# Design review: a minibinder for a Photobacterium alpha/beta hydrolase

The target is an alpha/beta hydrolase from Photobacterium, possibly one domain of it.

Target sequence: MKILAIPGKMPITEKWLYKILSATDWDSSAIEMHRFEAWSSDEAFSVNQEITYLPSGHYDVVITKSIGCLITLKAQNKISWNRLVLIGVAWSLFSESERQLLGELEEKALPVLIIQEKHDPFGTYAEISEQVIAKDHIRCIEVEGDRHQYTDTVAIGKLINQWINETQPAVLL

The starting binder is a helical protein of 83 residues: SADLTPKELAQIGRFAKEMASEGFDEWLQEAKDNGDIIPKDIEADIATFQALARRFVANPEKRSKDELSIMAVLREKLMKFML

Backbone model:
Amino acid sequence: MKILAIPGKMPITEKWLYKILSATDWDSSAIEMHRFEAWSSDEAFSVNQEITYLPSGHYDVVITKSIGCLITLKAQNKISWNRLVLIGVAWSLFSESERQLLGELEEKALPVLIIQEKHDPFGTYAEISEQVIAKDHIRCIEVEGDRHQYTDTVAIGKLINQWINETQPAVLL
Amino acid sequence: SADLTPKELAQIGRFAKEMASEGFDEWLQEAKDNGDIIPKDIEADIATFQALARRFVANPEKRSKDELSIMAVLREKLMKFML
Repeated sequence: MKILAIPGKMPITEKWLYKILSATDWDSSAIEMHRFEAWSSDEAFSVNQEITYLPSGHYDVVITKSIGCLITLKAQNKISWNRLVLIGVAWSLFSESERQLLGELEEKALPVLIIQEKHDPFGTYAEISEQVIAKDHIRCIEVEGDRHQYTDTVAIGKLINQWINETQPAVLL
Repeated sequence: SADLTPKELAQIGRFAKEMASEGFDEWLQEAKDNGDIIPKDIEADIATFQALARRFVANPEKRSKDELSIMAVLREKLMKFML
């Protein structure tokens, strides 16, 4: 199992993402936590610049938050996955072309989980789920919240575990 | 502002409720305790938006066009910082 975790823009989201991962069944040795170069430099945060610093390769799971969701969607020529988890998609900040990247995930026929707060100020669950309701491989799960903080990390980790187990091929059936 | 769509106005309202909350203040303090650096201009913008947000939450029907315009600009800036 090889997992890439991509946090949000603020360093505190790394700590938050570790809390979610600790509530999953995955071993900490399987997890590669990405840290943005802007966290250790004087340069302003830039999506296109941070994409250049991402690892290249294939991961069994990619888990990402907020700006990390956009970075991952824009980095599909560098990173591939078997399963993708998007937490807190900042839909209202996506350009039209960036919004199309979300819909185009369906063409990969790979499982995608979106976890979105009901009243997320950057994009509500209703706004996101409307975009993917007709997609076969994209599931959107509502969580309570209105702060873009996703504070029930244990519940989120359990939702991710349940989804992974439901979307795994029947092992050797 | 007469230029805001109903959707944009709803987005400002949801952000105002978030920014005016004790939960936001607690989260911001947690980020500072974690060692996150909040630029001085961002701290000033947060304080400005929170003052406007409290007015919005208290009386959403009597919103000044100027206040809504400032809130729209600050919302976009602050959202980009907190992504």

The target's site combines nonpolar side chains (Met10, Ile12, Ile67, Leu93, Pro121, Phe122) with charged ones (Lys9, Lys15, Glu127, Asp146, Arg147). All structures here are computed, and every binding outcome is a prediction drawn from them, not a measurement. Each step swaps binder residues in the reference, the best design so far.

## 1. W27D

The binder's Trp27, in helix 2, rests against target Met10, Ile12 and Gln149. The binder bearing W27D is predicted to underperform the reference badly. No reliable complex emerges; in this background, apparently nothing offsets the lost nonpolar surface.

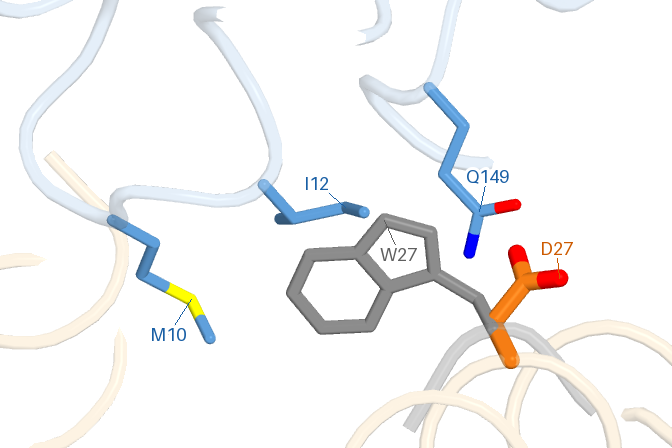
W27D, overlaid on the earlier pose near Met10, Ile12 and Gln149, with the old side chain gray, the new orange and target residues blue. The close-ups each come from a single predicted structure, whose polar contacts are dashed; only those that persist from model to model count as bonds in the text.

## 2. E30Y

Binder Glu30, also in helix 2, grazes target Ile12 and Lys19. With E30Y, the binder is expected to bind far less avidly. Its placement becomes uncertain, which such light contacts hardly explain.

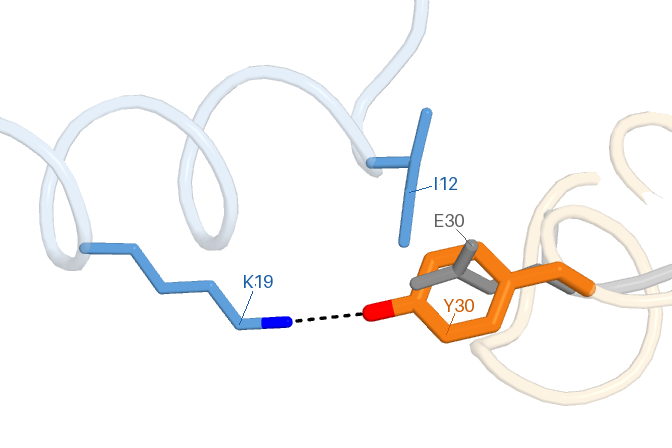
E30Y beside target Ile12 and Lys19.

## 3. L83M

The binder's terminal Leu83 touches target Lys9, Ile67 and Leu93, while its backbone hydrogen-bonds to Lys9, Ser66 and Ile67. Variant L83M is modelled as a greatly improved binder and becomes the reference. Met83 keeps those hydrogen bonds and the Ile67 and Leu93 contacts, trading packing against Lys9 for Ala90 and Phe122. Its longer, flexible side chain probably fits this nonpolar pocket better. Binder Arg14 and Glu18 also reach target Pro121, and Glu18 no longer sits close to the like-charged Asp146.

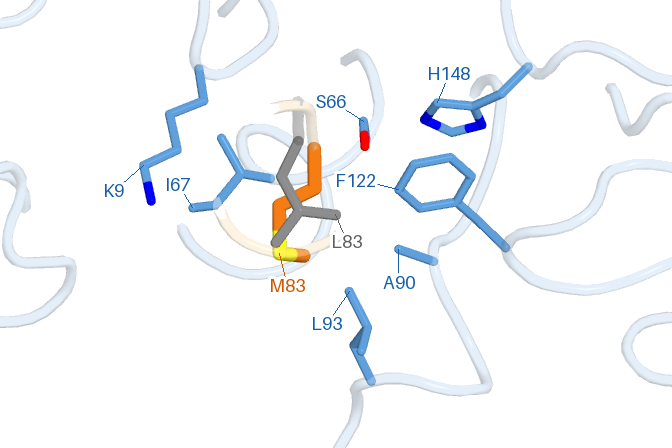
L83M among target Lys9, Ser66, Ile67, Ala90, Leu93, Phe122 and His148.

## 4. K17R, E18L, D36E, F81V

In helix 1, binder Lys17 forms a salt bridge with target Asp146, and Glu18 touches Pro121 and Arg147. The loop residue Asp36 contacts target Pro11 and Ile12, hydrogen-bonding to the latter's backbone; Phe81, in helix 4, covers Met10. The binder bearing these swaps is predicted to fall far below the reference. Without a credible pose, no single swap can be blamed.

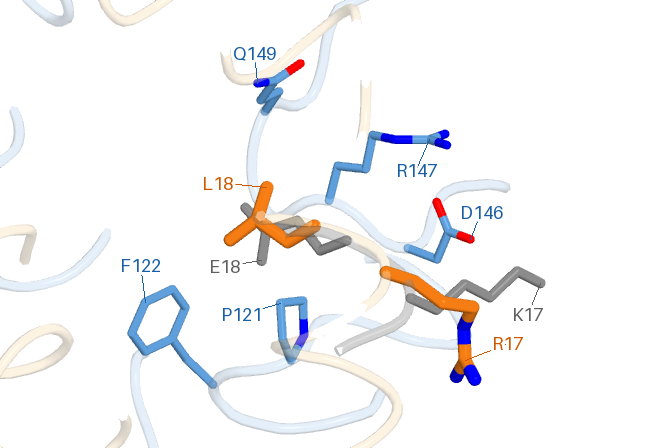
E18L and K17R near target Pro121, Phe122, Asp146, Arg147 and Gln149.

## 5. F15M, K17L, E18L, D36Y

Binder Phe15 lies against target Pro121, while Lys17, Glu18 and Asp36 hold the contacts just described. With these swaps, the binder may well bind much less avidly, according to the prediction. Docking is unresolved. Leucine cannot make the Asp146 salt bridge, and tyrosine is unlikely to reproduce Asp36's hydrogen bond; either could matter.

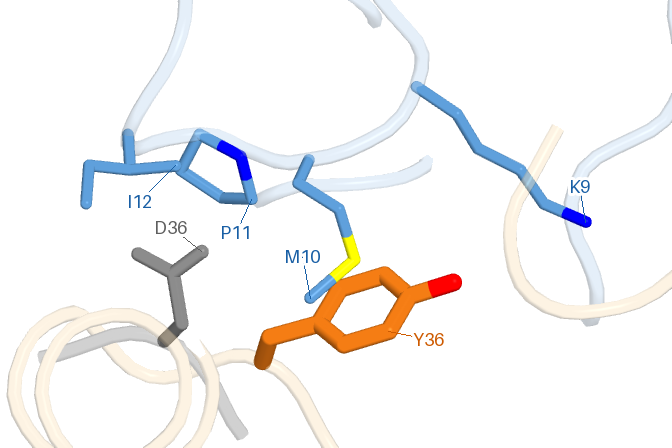
D36Y near target Lys9, Met10, Pro11 and Ile12.

## 6. E30K

Binder Glu30 now only brushes target Ile12. Variant E30K is modelled as a severely compromised binder, with no settled position. Since tyrosine also fares poorly here, the acid may complement the target's nearby Lys15 and Lys19, though no salt bridge appears.

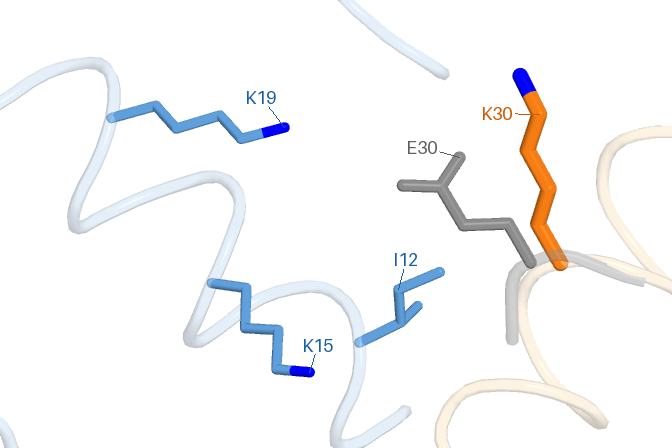
E30K near target Ile12, Lys15 and Lys19.

## 7. R14K, E18R, M79L, M83L

Binder Arg14 touches target Pro121 and Thr124 and pairs with Glu127. Glu18 meets Pro121 and Arg147, Met79 in helix 4 contacts Leu93 and Phe122, and Met83 fills its pocket. The binder bearing these swaps is predicted to trail the reference by a wide margin, and cannot be placed reliably. Restoring Leu83 probably undoes the earlier gain, while Arg18 may repel target Arg147.

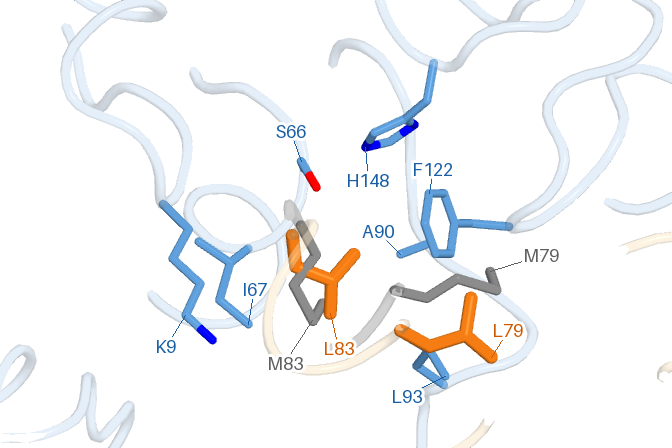
M83L and M79L near target Lys9, Ser66, Ile67, Ala90, Leu93, Phe122 and His148.

## 8. E18M, W27D, D66G, M79L

Binder Glu18 touches target Pro121 and Arg147; Trp27 touches Met10, Ile12 and Gln149; Met79 touches Leu93 and Phe122. Binder Asp66, in helix 4, has no lasting partner. With these swaps, the binder is expected to bind more avidly, and all are carried into the new reference.

Met18 and Leu79 retain their predecessors' partners, and Gly66 stays off the interface. Asp27 keeps Gln149 and forms a salt bridge with target Arg147. Elsewhere, binder Asp36 gains Met10, Met82 shifts from Met10 to Phe122, and Arg14 leaves Pro121. W27D alone was costly in step 1, so context matters: removing Glu18's charge may free Arg147 to pair with Asp27. No swap can be credited individually.

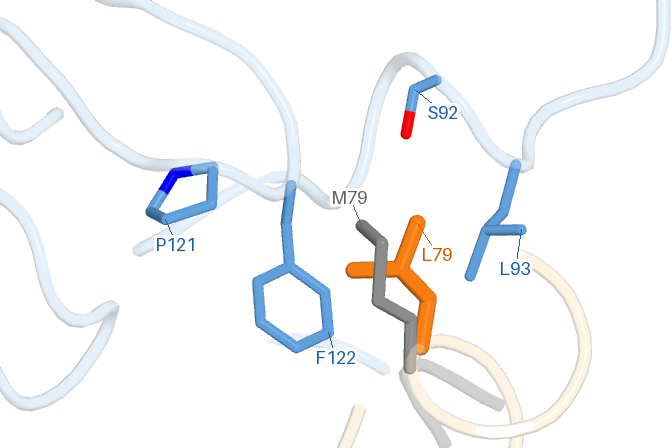
M79L beside target Ser92, Leu93, Pro121 and Phe122.

## 9. R14N, A31Y, D36M, M83W

Binder Arg14 pairs with target Glu127, Ala31 touches Ile12, Asp36 hydrogen-bonds to Ile12's backbone, and Met83 occupies the pocket. This variant is predicted to be a heavily compromised binder, lacking a dependable pose. It removes polar anchors and adds bulk at close contacts, any of which might be responsible.

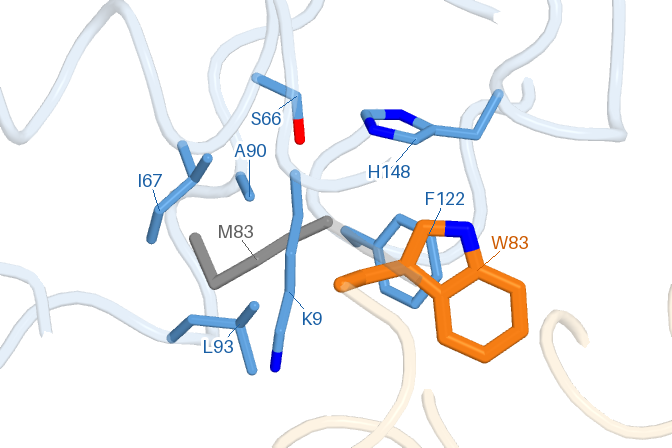
M83W among target Lys9, Ser66, Ile67, Ala90, Leu93, Phe122 and His148.

## 10. F81I

Binder Phe81 lies against target Met10. The binder bearing F81I is predicted to perform far worse than the reference. Ile81 merely skims Lys9 and Met10, and binder Phe15, Asp36 and Lys80 lose packing against target Pro121, Ile12 and Leu93, respectively. A flat aromatic face seems to suit Met10's thioether and help seat the whole binder.

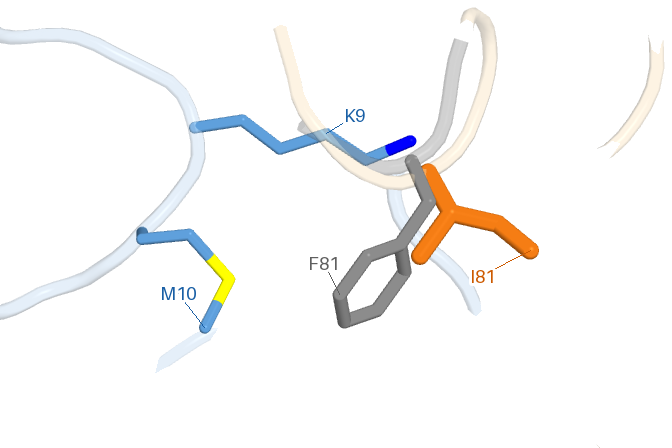
F81I beside target Lys9 and Met10.

## 11. F15L, M18R, F24Q, M83Y

Binder Phe15 and Met18 share target Pro121, Met18 also meets Arg147, and Phe24 in helix 2 grazes Arg147. Met83 sits in the pocket. With these swaps, the binder is expected to bind far less avidly. No convincing complex forms; Arg18 facing another arginine and Tyr83 crowding the pocket are plausible causes.

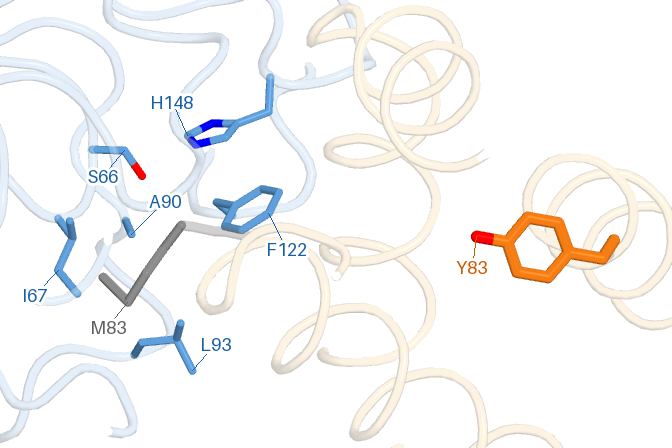
M83Y, overlaid on the earlier pose among target Ser66, Ile67, Ala90, Leu93, Phe122 and His148.

## 12. M18N, D27R, K80V, M83Y

Binder Met18 and Asp27 both engage target Arg147. Lys80 touches Leu93 and hydrogen-bonds to Lys9 through its backbone, and Met83 holds the pocket. This variant is modelled as a much weaker binder, its orientation undetermined. Arg27 may turn attraction to Arg147 into repulsion, and Tyr83 is again a suspect.

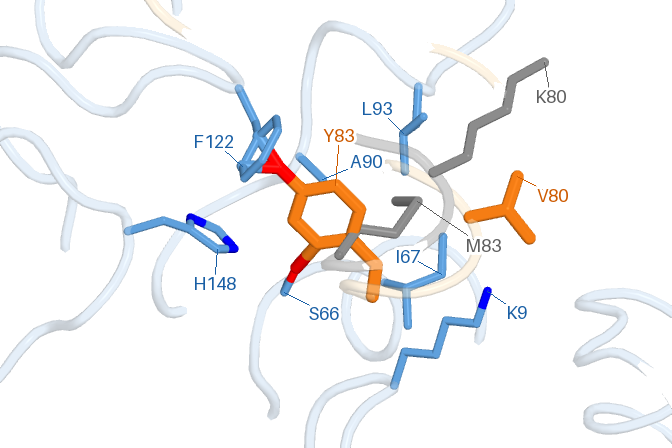
M83Y and K80V near target Lys9, Ser66, Ile67, Ala90, Leu93, Phe122 and His148.

## 13. R14H, E30V, N34L, L79W

Binder Arg14 contacts target Thr124 and Glu127, Glu30 and Asn34 flank Ile12, and Leu79 meets Leu93 and Phe122. The binder bearing these swaps is predicted to underperform the reference sharply, with no trustworthy pose. Shorter, mostly neutral histidine probably forfeits the Glu127 salt bridge, though losing Glu30 or enlarging Leu79 could equally contribute.

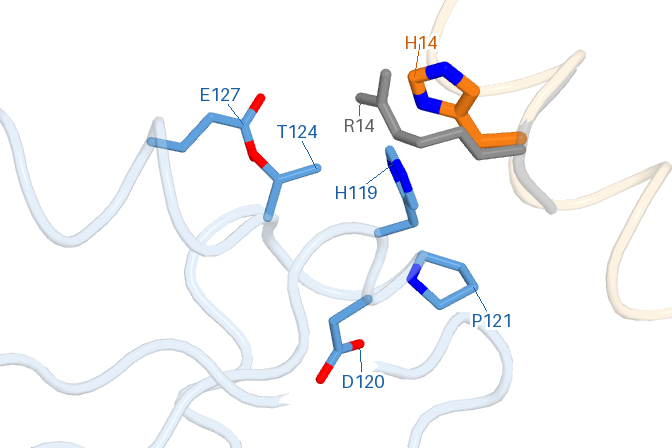
R14H, overlaid on the earlier pose near target His119, Asp120, Pro121, Thr124 and Glu127.

## 14. D27Y, N34D, L79M, F81Y

Binder Asp27 engages target Arg147 and Gln149, Asn34 touches Ile12, Leu79 meets Leu93 and Phe122, and Phe81 covers Met10. With these swaps, the binder is expected to bind about as before, so the reference stands. Tyr27 gives up the salt bridge but contacts Met10, Ile12 and Gln149, as tryptophan did. Asp34 trades Ile12 for a salt bridge with target Lys15, while Met79 and Tyr81 keep the same partners. Gains and losses may cancel.

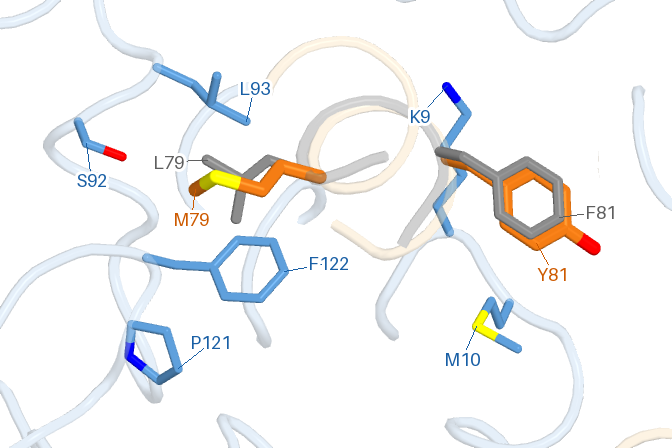
L79M and F81Y near target Lys9, Met10, Ser92, Leu93, Pro121 and Phe122.

## 15. D36E

Binder Asp36 nestles against target Met10, Pro11 and Ile12, hydrogen-bonding to Ile12's backbone. Variant D36E is modelled as a badly compromised binder whose placement is unreliable. The charge is unchanged, so the extra methylene probably spoils the hydrogen-bond geometry.

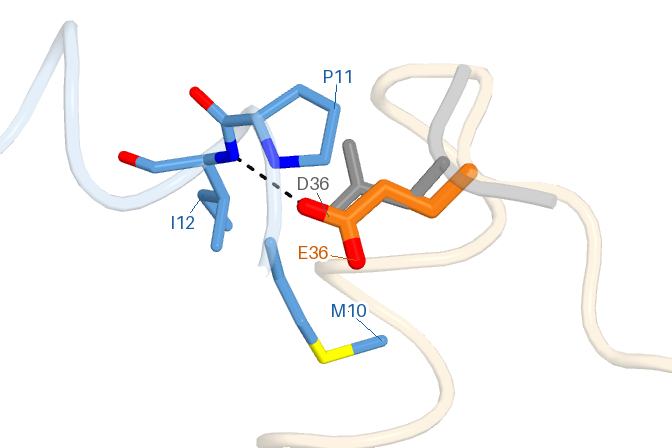
D36E beside target Met10, Pro11 and Ile12.

## What this target wants

The best design comes from step 8 and carries E18M, W27D, D66G, M79L and L83M. It is predicted to bind far better than the start, with a confidently modelled interface.

Final sequence: SADLTPKELAQIGRFAKMMASEGFDEDLQEAKDNGDIIPKDIEADIATFQALARRFVANPEKRSKGELSIMAVLREKLLKFMM

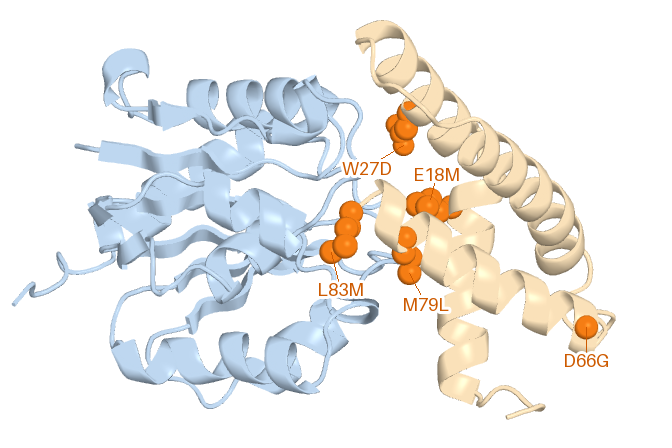
The final complex, with the target pale blue, the binder pale orange and side chains that differ from the start as orange spheres.

The predictions favor methionine at binder position 83, reaching target Ile67, Ala90, Leu93 and Phe122 while its backbone stays hydrogen-bonded. They also favor an aromatic ring at 81 against Met10, short aspartate at 36 for Ile12's backbone, and glutamate at 30.

Evidence from combined swaps is softer. It supports leucine or methionine at binder position 79, methionine at 18, and keeping Arg14 and Lys17 opposite target Glu127 and Asp146. Position 27 accepts an aromatic ring or, in the Met18 background, aspartate paired with target Arg147.

The predictions discourage lengthening Asp36, replacing Glu30 and losing the ring at 81. Less certainly, they also argue against aromatic bulk at 83 and positive charges facing target Arg147.